Antibody variants against ribosomal protein bS6

The target was small ribosomal subunit protein bS6 from the Terrabacteria group.

Target sequence: MRQYELMCILNPDLEESRIDEIVNRFQEIVRNNGGEVQGVDKWGKKRLAYPIKRFHDGYYVVMNFTGNNELLKELDRIAKITEENLRHIIVRRD

Starting heavy (HC) and light (LC) variable domains, each numbered sequentially: VH: QVQLKQSGPGLVQPGGSLSITCTVSGFSLTSYSVHWVRQSPGKGLEWLGVILSSGRTDYNTPFTSRLSINKDNSKSQVFFKMNSLQSNDTAIYYCARNEQLEIEVIKYWGQGTLVTVSA VL: DIQMTQSPVILSVSPGERVSFSCRASQSISNKLHWYQQRTNGSPRLLIKYASTLESGIPSRFSGSGSGTDFTLSINSVESEDIADYYCQQSDLMPRTFGAGTKLELK

Predicted structure:
């Protein structure tokens, strides 16, 4: 088990309830695949330096968690097929 | 009892550096974010930046080149450092913690640190 | 950046009067508006979050309303302990920004 960080940029026009649903789904993937969610930071809406899919703002979320390679593959897969997710990166932190 | 206690006041020469330590109690820095806000006669309350529970930082654009926020989770301390101070940086500097579930809502404030920049 | 404009600069009232504080955003911030009280020599104190939600421990004489660009903080019966500066702050778009404040004083 290693320490990781997921940073997402979500569609800035989402209602808060939809943001919470997406974030909760990511948390459940971590828990259901043997990981532990260490924290979630809903940073909020920020102006982007470059547009992503025509959006000039993005809603930033950071999740810290523990996991293994199998968990990372599943989380990355789900993040990629989440339409409201404009961009994400998973970085090792330990 | 959530508390944020700041290191004492400072006198800084123009071009000098400011360092403030915010020591927290009643919560973990791994679960909460800490914001920095200053208050001056000229600009009022001004949000400077935040260090997230993850350790990531976000700085207000005018300060990105001279502001650094770090923390030590095990010591319950947040470190604020700003370089190249000038007279208009004279202000009371606050550290503050977010509301329990809303990182964007600032609730608990330190006592403030008066920083005076003089020739 | 989103500019927050508060008016008036000073409110002078007698104890027991109803007062209202105005805050206007330079663009829509939905309900992402928070109100703070600051007494002389004190730190800011959160009163209202998300335009209208009263923070725990804040007297019920305080209330907030509005959405979009126009927001109001109200005290339905001013008490001497309410003498302070009042600030609005938006959290819709980074960076967070504050209004210049309204001073409440007794006649």
């Amino acid at each position: 088990m290693r320490q990781y960080e997921l940073m997402c940029i979500l569609n800035p026009d989402l209602e808060e309830s939809r943001i919470d649903e997406i974030v909760n789904r990511f948390q459940e993937i971590v828990r259901n695949n043997g990981g532990e969610v260490q924290g979630v930071d809903k940073w909020g809406k920020k102006r982007l330096a470059y547009p992503i899919k025509r959006f000039h703002d993005g809603y930033y979320v950071v999740m810290n968690f523990t996991g293994n390679n199998e968990l990372l593959k599943e989380l990355d897969r789900i993040a990629k097929i989440t339409e409201e997710n404009l961009r994400h990166i998973i970085v090792r932190r330990d | 009892q959530v508390q944020l206690k700041q290191s004492g006041p400072g006198l800084v020469q123009p071009g000098g550096s400011l360092s403030i330590t915010c020591t927290v109690s009643g919560f973990s820095l791994t679960s909460y974010s800490v914001h920095w806000v200053r208050q001056s006669p000229g600009k009022g309350l001004e949000w400077l930046g935040v260090i997230l529970s993850s350790g990531r930082t976000d700085y207000n654009t005018p300060f990105t080149s001279r502001l650094s926020i770090n923390k030590d989770n095990s010591k319950s301390q947040v470190f604020f450092k700003m370089n190249s101070l000038q007279s208009n940086d004279t202000a009371i500097y606050y550290c503050a913690r977010n509301e329990q579930l809303e990182i964007e809502v600032i609730k608990y404030w330190g006592q403030g640190t008066l920083v005076t920049v003089s020739a | 950046d989103i500019q927050m404009t508060q008016s008036p600069v000073i409110l002078s009232v007698s104890p027991g009067e109803r007062v209202s504080f105005s805050c206007r955003a330079s663009q829509s911030i939905s309900n992402k508006l928070h109100w703070y009280q600051q007494r002389t020599n004190g730190s800011p104190r959160l009163l209202i979050k998300y335009a209208s939600t009263l923070e725990s421990g804040i007297p019920s004489r305080f209330s907030g309303s509005g959405s979009g660009t126009d927001f109001t903080l109200s005290i339905n019966s001013v008490e001497s302990e309410d003498i302070a500066d009042y600030y609005c702050q938006q959290s819709d778009l980074m960076p967070r920004t504050f209004g210049a404040g309204t001073k409440l004083e007794l006649k």

All structures and binding outcomes described here were computed rather than measured.

The first variant, HC R56K, replaced an arginine that formed a salt bridge with target E5, lay against M7 and W43, and sat near the like-charged R93. It was predicted to lose affinity relative to the starting design, which remained the template. No reliable pose emerged, so I can only suggest that charge alone did not substitute for arginine's reach and flat guanidinium group.

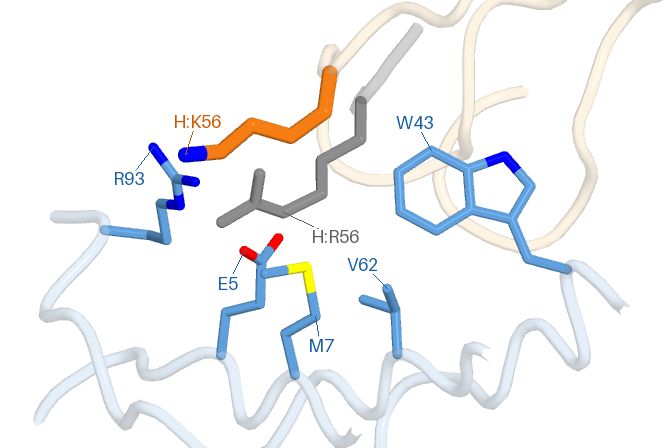
HC R56K overlaid on the template's pose, with the old side chain gray, the new one orange, and target E5, M7, W43, V62 and R93 blue. The close-ups each come from a single predicted structure, whose polar contacts are dashed; the description keeps to bonds found in a majority of the models.

HC R56L replaced the same arginine, the partner of target E5, with an uncharged side chain. The model said it weakened the interface. Again the placement was uncertain, perhaps because this template depended on the arginine's contacts.

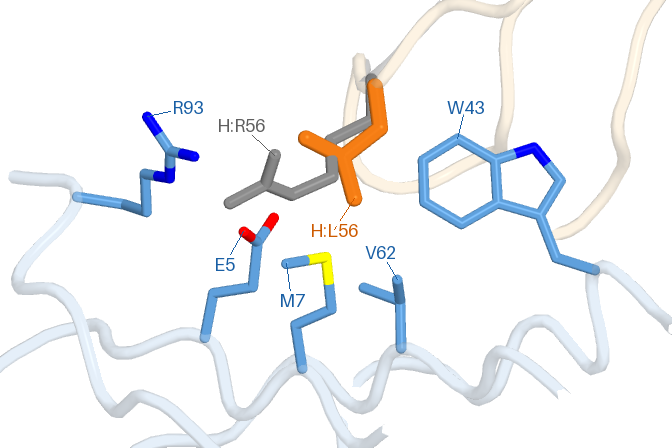
HC R56L overlaid on the template's pose, near target E5, M7, W43 and R93.

HC I103T changed a CDR-H3 isoleucine that rested on target D41, K42 and W43. Predicted affinity turned out higher, and this became the template. The threonine only grazed K42, and HC R56 came away from target M7. Lost contacts do not explain a gain, though a smaller residue may have let the loop settle more comfortably.

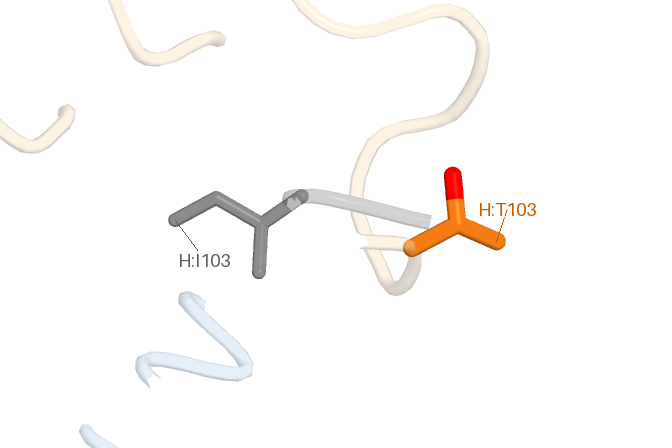
HC I103T, with the previous binder overlaid on the new pose and no target residue close enough to draw.

HC S54T added a methyl group to a CDR-H2 serine that hydrogen-bonded to target D41, partly through backbone. With it in place, the modelled target was engaged worse than by the template. The pose was too uncertain to show why.

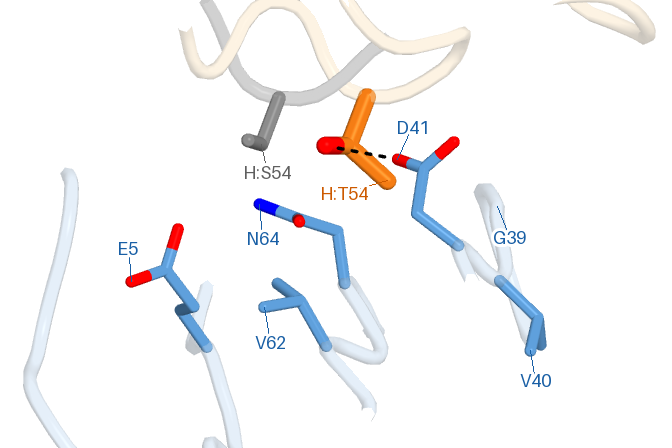
HC S54T beside target G39, V40, D41, V62 and N64.

HC L52I rearranged the leucine lying against target D41 and W43. The variant was predicted to lose affinity and had no dependable pose. Branching next to the backbone may have suited this spot poorly.

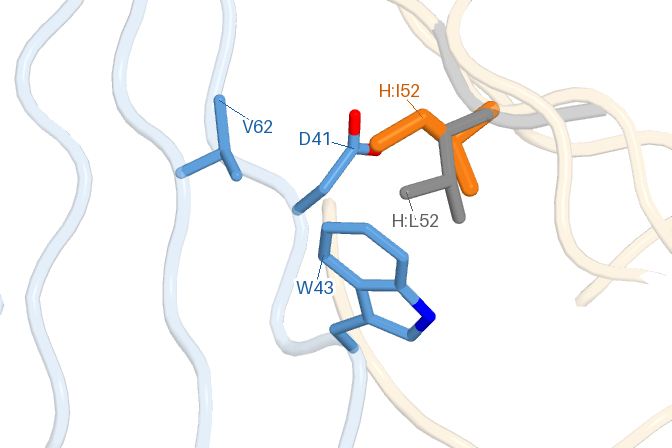
HC L52I overlaid on the template's pose, near target D41, W43 and V62.

HC R56K was then tried on the I103T template, where the arginine still paired with target E5 and lay on W43. The model said it weakened the interface here too. The pose was again unresolved, consistent with lysine being a poor stand-in.

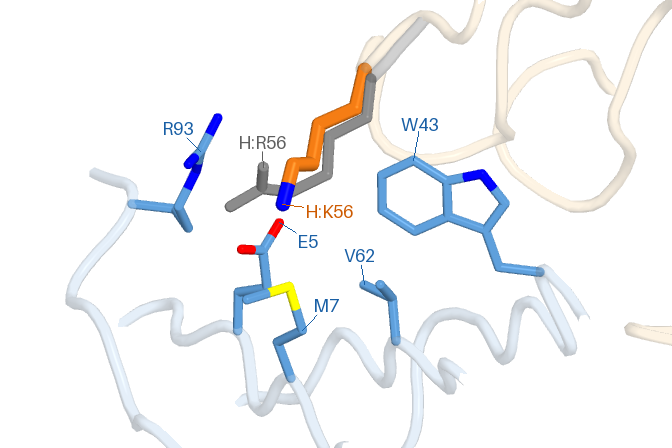
HC R56K overlaid on the I103T template's pose, near target E5, M7, W43 and R93.

HC L52F put an aromatic ring in place of the leucine contacting target D41 and W43. Predicted affinity was essentially unchanged, and the leucine stayed. Phenylalanine covered the same residues, but HC D58 lost its hydrogen bond and packing with W43, which may have offset any benefit from the larger surface.

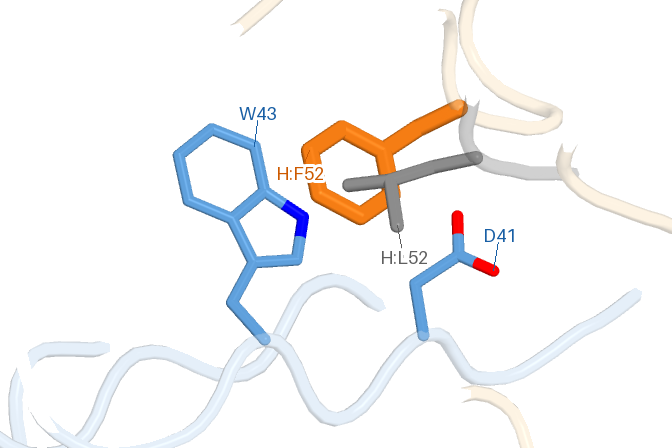
HC L52F with target D41 and W43.

HC L101S replaced a CDR-H3 leucine that only brushed target V40. With serine in place, the target was predicted to be engaged better, and the mutation was kept. The serine made no persistent target contact, so the gain had no direct explanation. Possibly a polar residue better suited a position with so little to bury against.

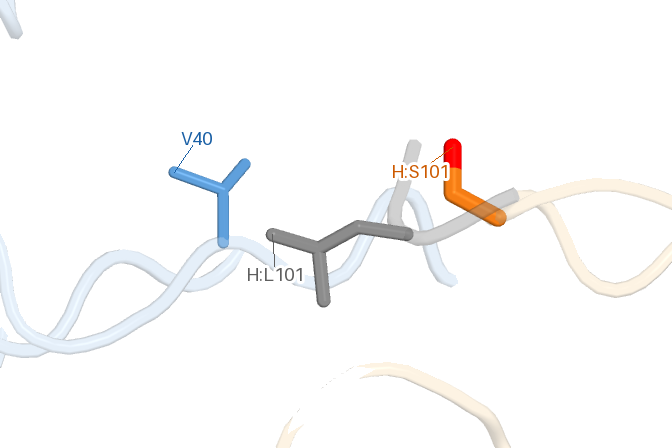
HC L101S near target V40.

HC E104N removed a negative charge that sat close to target E16. The variant was predicted to gain affinity and became the template. The asparagine made only glancing contact with target K42, W43 and G44, so relief of repulsion between the glutamates seemed the likeliest reason.

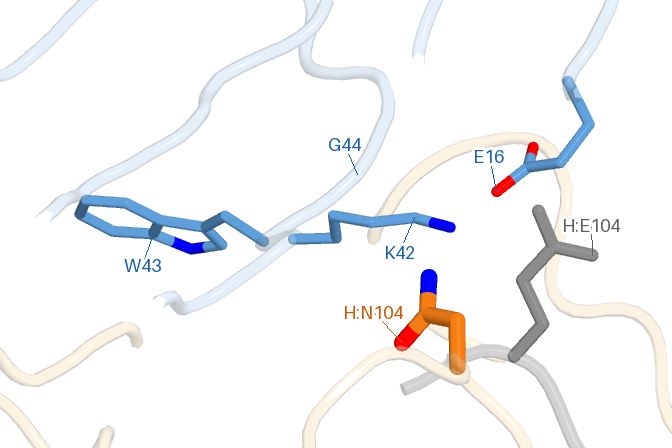
HC E104N with target E16, K42, W43 and G44.

HC D58G deleted a side chain that formed a salt bridge with target K46 and both hydrogen-bonded to and lay against W43. The model said it weakened the interface. Glycine hardly reached W43, and the pose shifted, bringing LC M94 against that tryptophan. The new contact apparently could not make up for the aspartate's polar interactions.

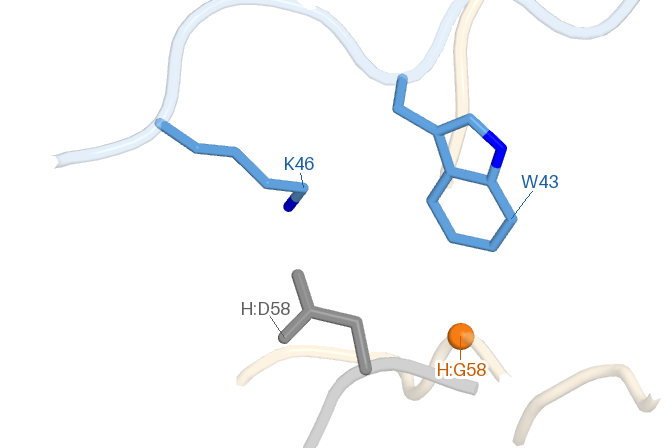
HC D58G with target W43 and K46.

HC S54V returned to the serine hydrogen-bonded to target D41. Predicted affinity turned out higher, and valine was carried forward. It packed against target G39, D41, V62 and N64, with backbone hydrogen bonds to D41 and N64, while HC R56 no longer sat close to target R93. This patch of sheet probably favored a nonpolar side chain. Threonine has nearly the same shape but carries a hydroxyl, which might explain its different outcome, although it was tried on an earlier template.

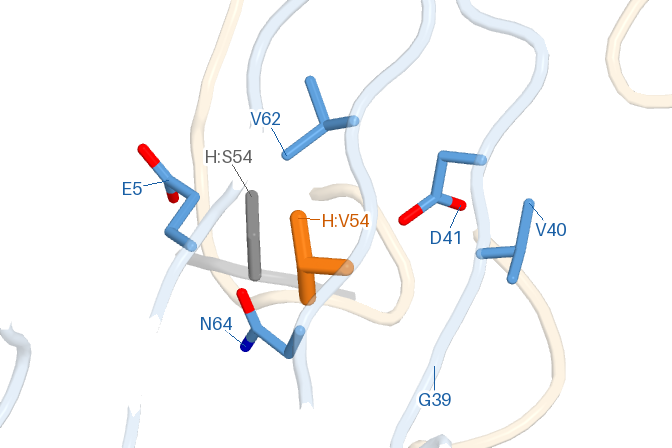
HC S54V beside target G39, V40, D41, V62 and N64.

HC S33G trimmed a CDR-H1 serine at the fringe of target D41. With it in place, the modelled target was engaged worse than by the template. Glycine kept the same marginal contact, so the interface offered no explanation, though added backbone flexibility was a possibility.

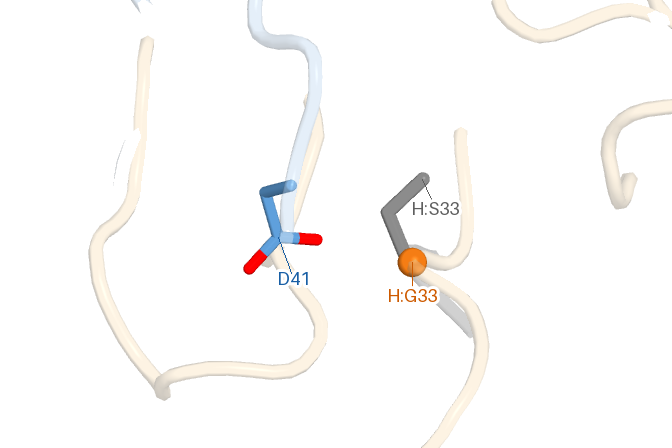
HC S33G near target D41.

HC L52D introduced a carboxylate where leucine lay against target D41 and W43. The variant was predicted to lose a great deal of affinity. The aspartate still touched both residues and hydrogen-bonded to W43, but it placed its charge beside that of D41. HC V54 lost its backbone hydrogen bond to D41 and its contact with V62, HC D58 lost its hydrogen bond to W43, and HC R56 was again near target R93. Repulsion probably unsettled the whole loop, outweighing new packing between HC V50 and target W43.

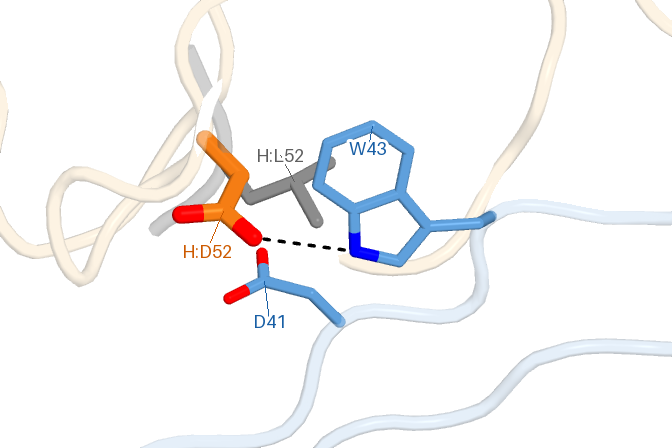
HC L52D with target D41 and W43.

HC V54L lengthened the valine sitting on target G39, D41, V62 and N64. The model said it strengthened the interface, and it became the template. Leucine kept those neighbors and also reached V40 and M63. The backbone hydrogen bond to D41 survived, while that to N64 was lost, as was the packing of HC R56 against target E5. Fuller coverage of the sheet presumably more than paid for these losses.

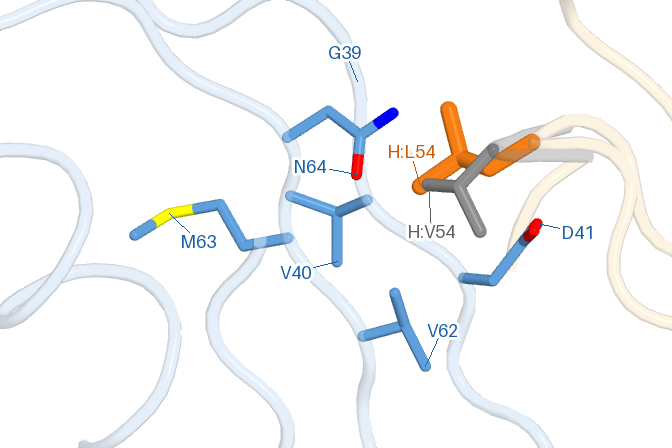
HC V54L with target G39, V40, D41, V62, M63 and N64.

HC T57Q changed a threonine that only skimmed target W43. Predicted affinity was about the same, and the template stood. Glutamine was equally peripheral, suggesting that this side chain contributed little.

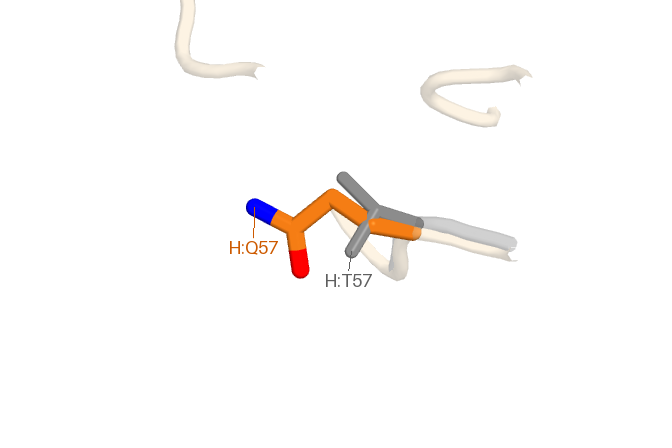
HC T57Q, with no target residue close enough to draw.

LC L93M replaced a CDR-L3 leucine resting on target K45 and K46. With methionine in place, the target was predicted to be engaged about as well as by the template, so it was not adopted. It extended the contact to target R47 and D57, but touching these charged residues with a flexible nonpolar chain seemed to add little.

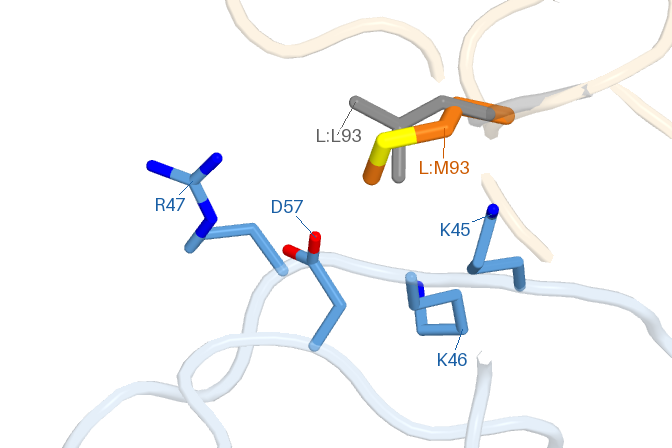
LC L93M with target K45, K46, R47 and D57.

HC R56L was revisited on the template carrying HC L54, where the arginine bridged to target E5 and lay against M7 and W43. The variant was predicted to keep roughly the template's affinity, and arginine was retained. Leucine gave up the salt bridge and packed against target W43 and V62. Since the same mutation had been unfavorable at the start, the intervening changes had probably made the interface less dependent on the arginine, though no variant isolated which one mattered.

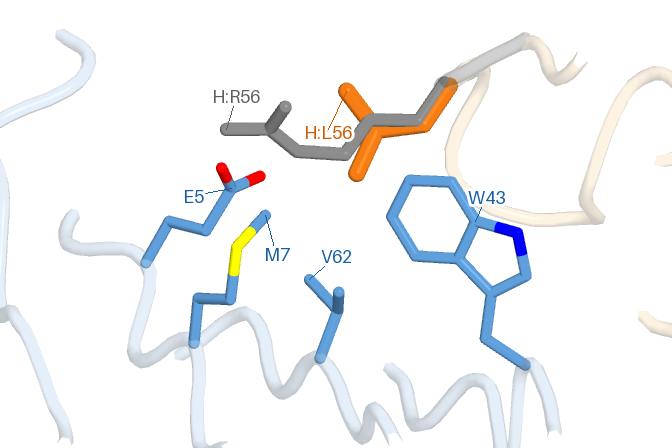
HC R56L on the L54 template, with target E5, M7, W43 and V62.

The best design overall was HC S54L+L101S+I103T+E104N, with the LC unchanged. It was predicted to bind far better than the starting design, and its interface was modelled with confidence.

Final sequences: VH: QVQLKQSGPGLVQPGGSLSITCTVSGFSLTSYSVHWVRQSPGKGLEWLGVILSLGRTDYNTPFTSRLSINKDNSKSQVFFKMNSLQSNDTAIYYCARNEQSETNVIKYWGQGTLVTVSA VL: DIQMTQSPVILSVSPGERVSFSCRASQSISNKLHWYQQRTNGSPRLLIKYASTLESGIPSRFSGSGSGTDFTLSINSVESEDIADYYCQQSDLMPRTFGAGTKLELK

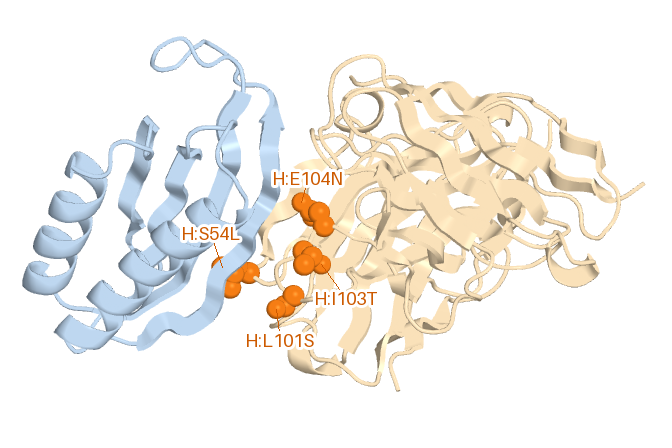
The final complex, with the target pale blue, the binder pale orange, and side chains that differ from the start as orange spheres.

The predictions favored a binder that gripped the target's strands around D41 and W43 with CDR-H2. HC 54 did best with leucine, spread over target G39 to D41 and V62 to N64. HC 52 suited leucine or phenylalanine against D41 and W43. Around these nonpolar contacts, HC S53 hydrogen-bonded to target D41, HC D58 held W43 and K46, and HC R56 paired with E5, although leucine could replace that arginine in the improved design. The LC supplied salt bridges from K32 to target E16 and from D92 to target K45, nonpolar packing on K45 and K46 from L93, and a backbone hydrogen bond from M94 to K45.

In CDR-H3, the predictions favored modestly sized, neutral polar residues at HC 101, 103 and 104, while HC E102 contacted target K42 through packing and a backbone hydrogen bond. Above all they disfavored an acid at HC 52, beside target D41, and they also disfavored one at HC 104, near target E16. Glycine at HC 33 or 58, isoleucine at HC 52, threonine at HC 54 and lysine at HC 56 were likewise predicted to cost affinity on the templates where they were tried.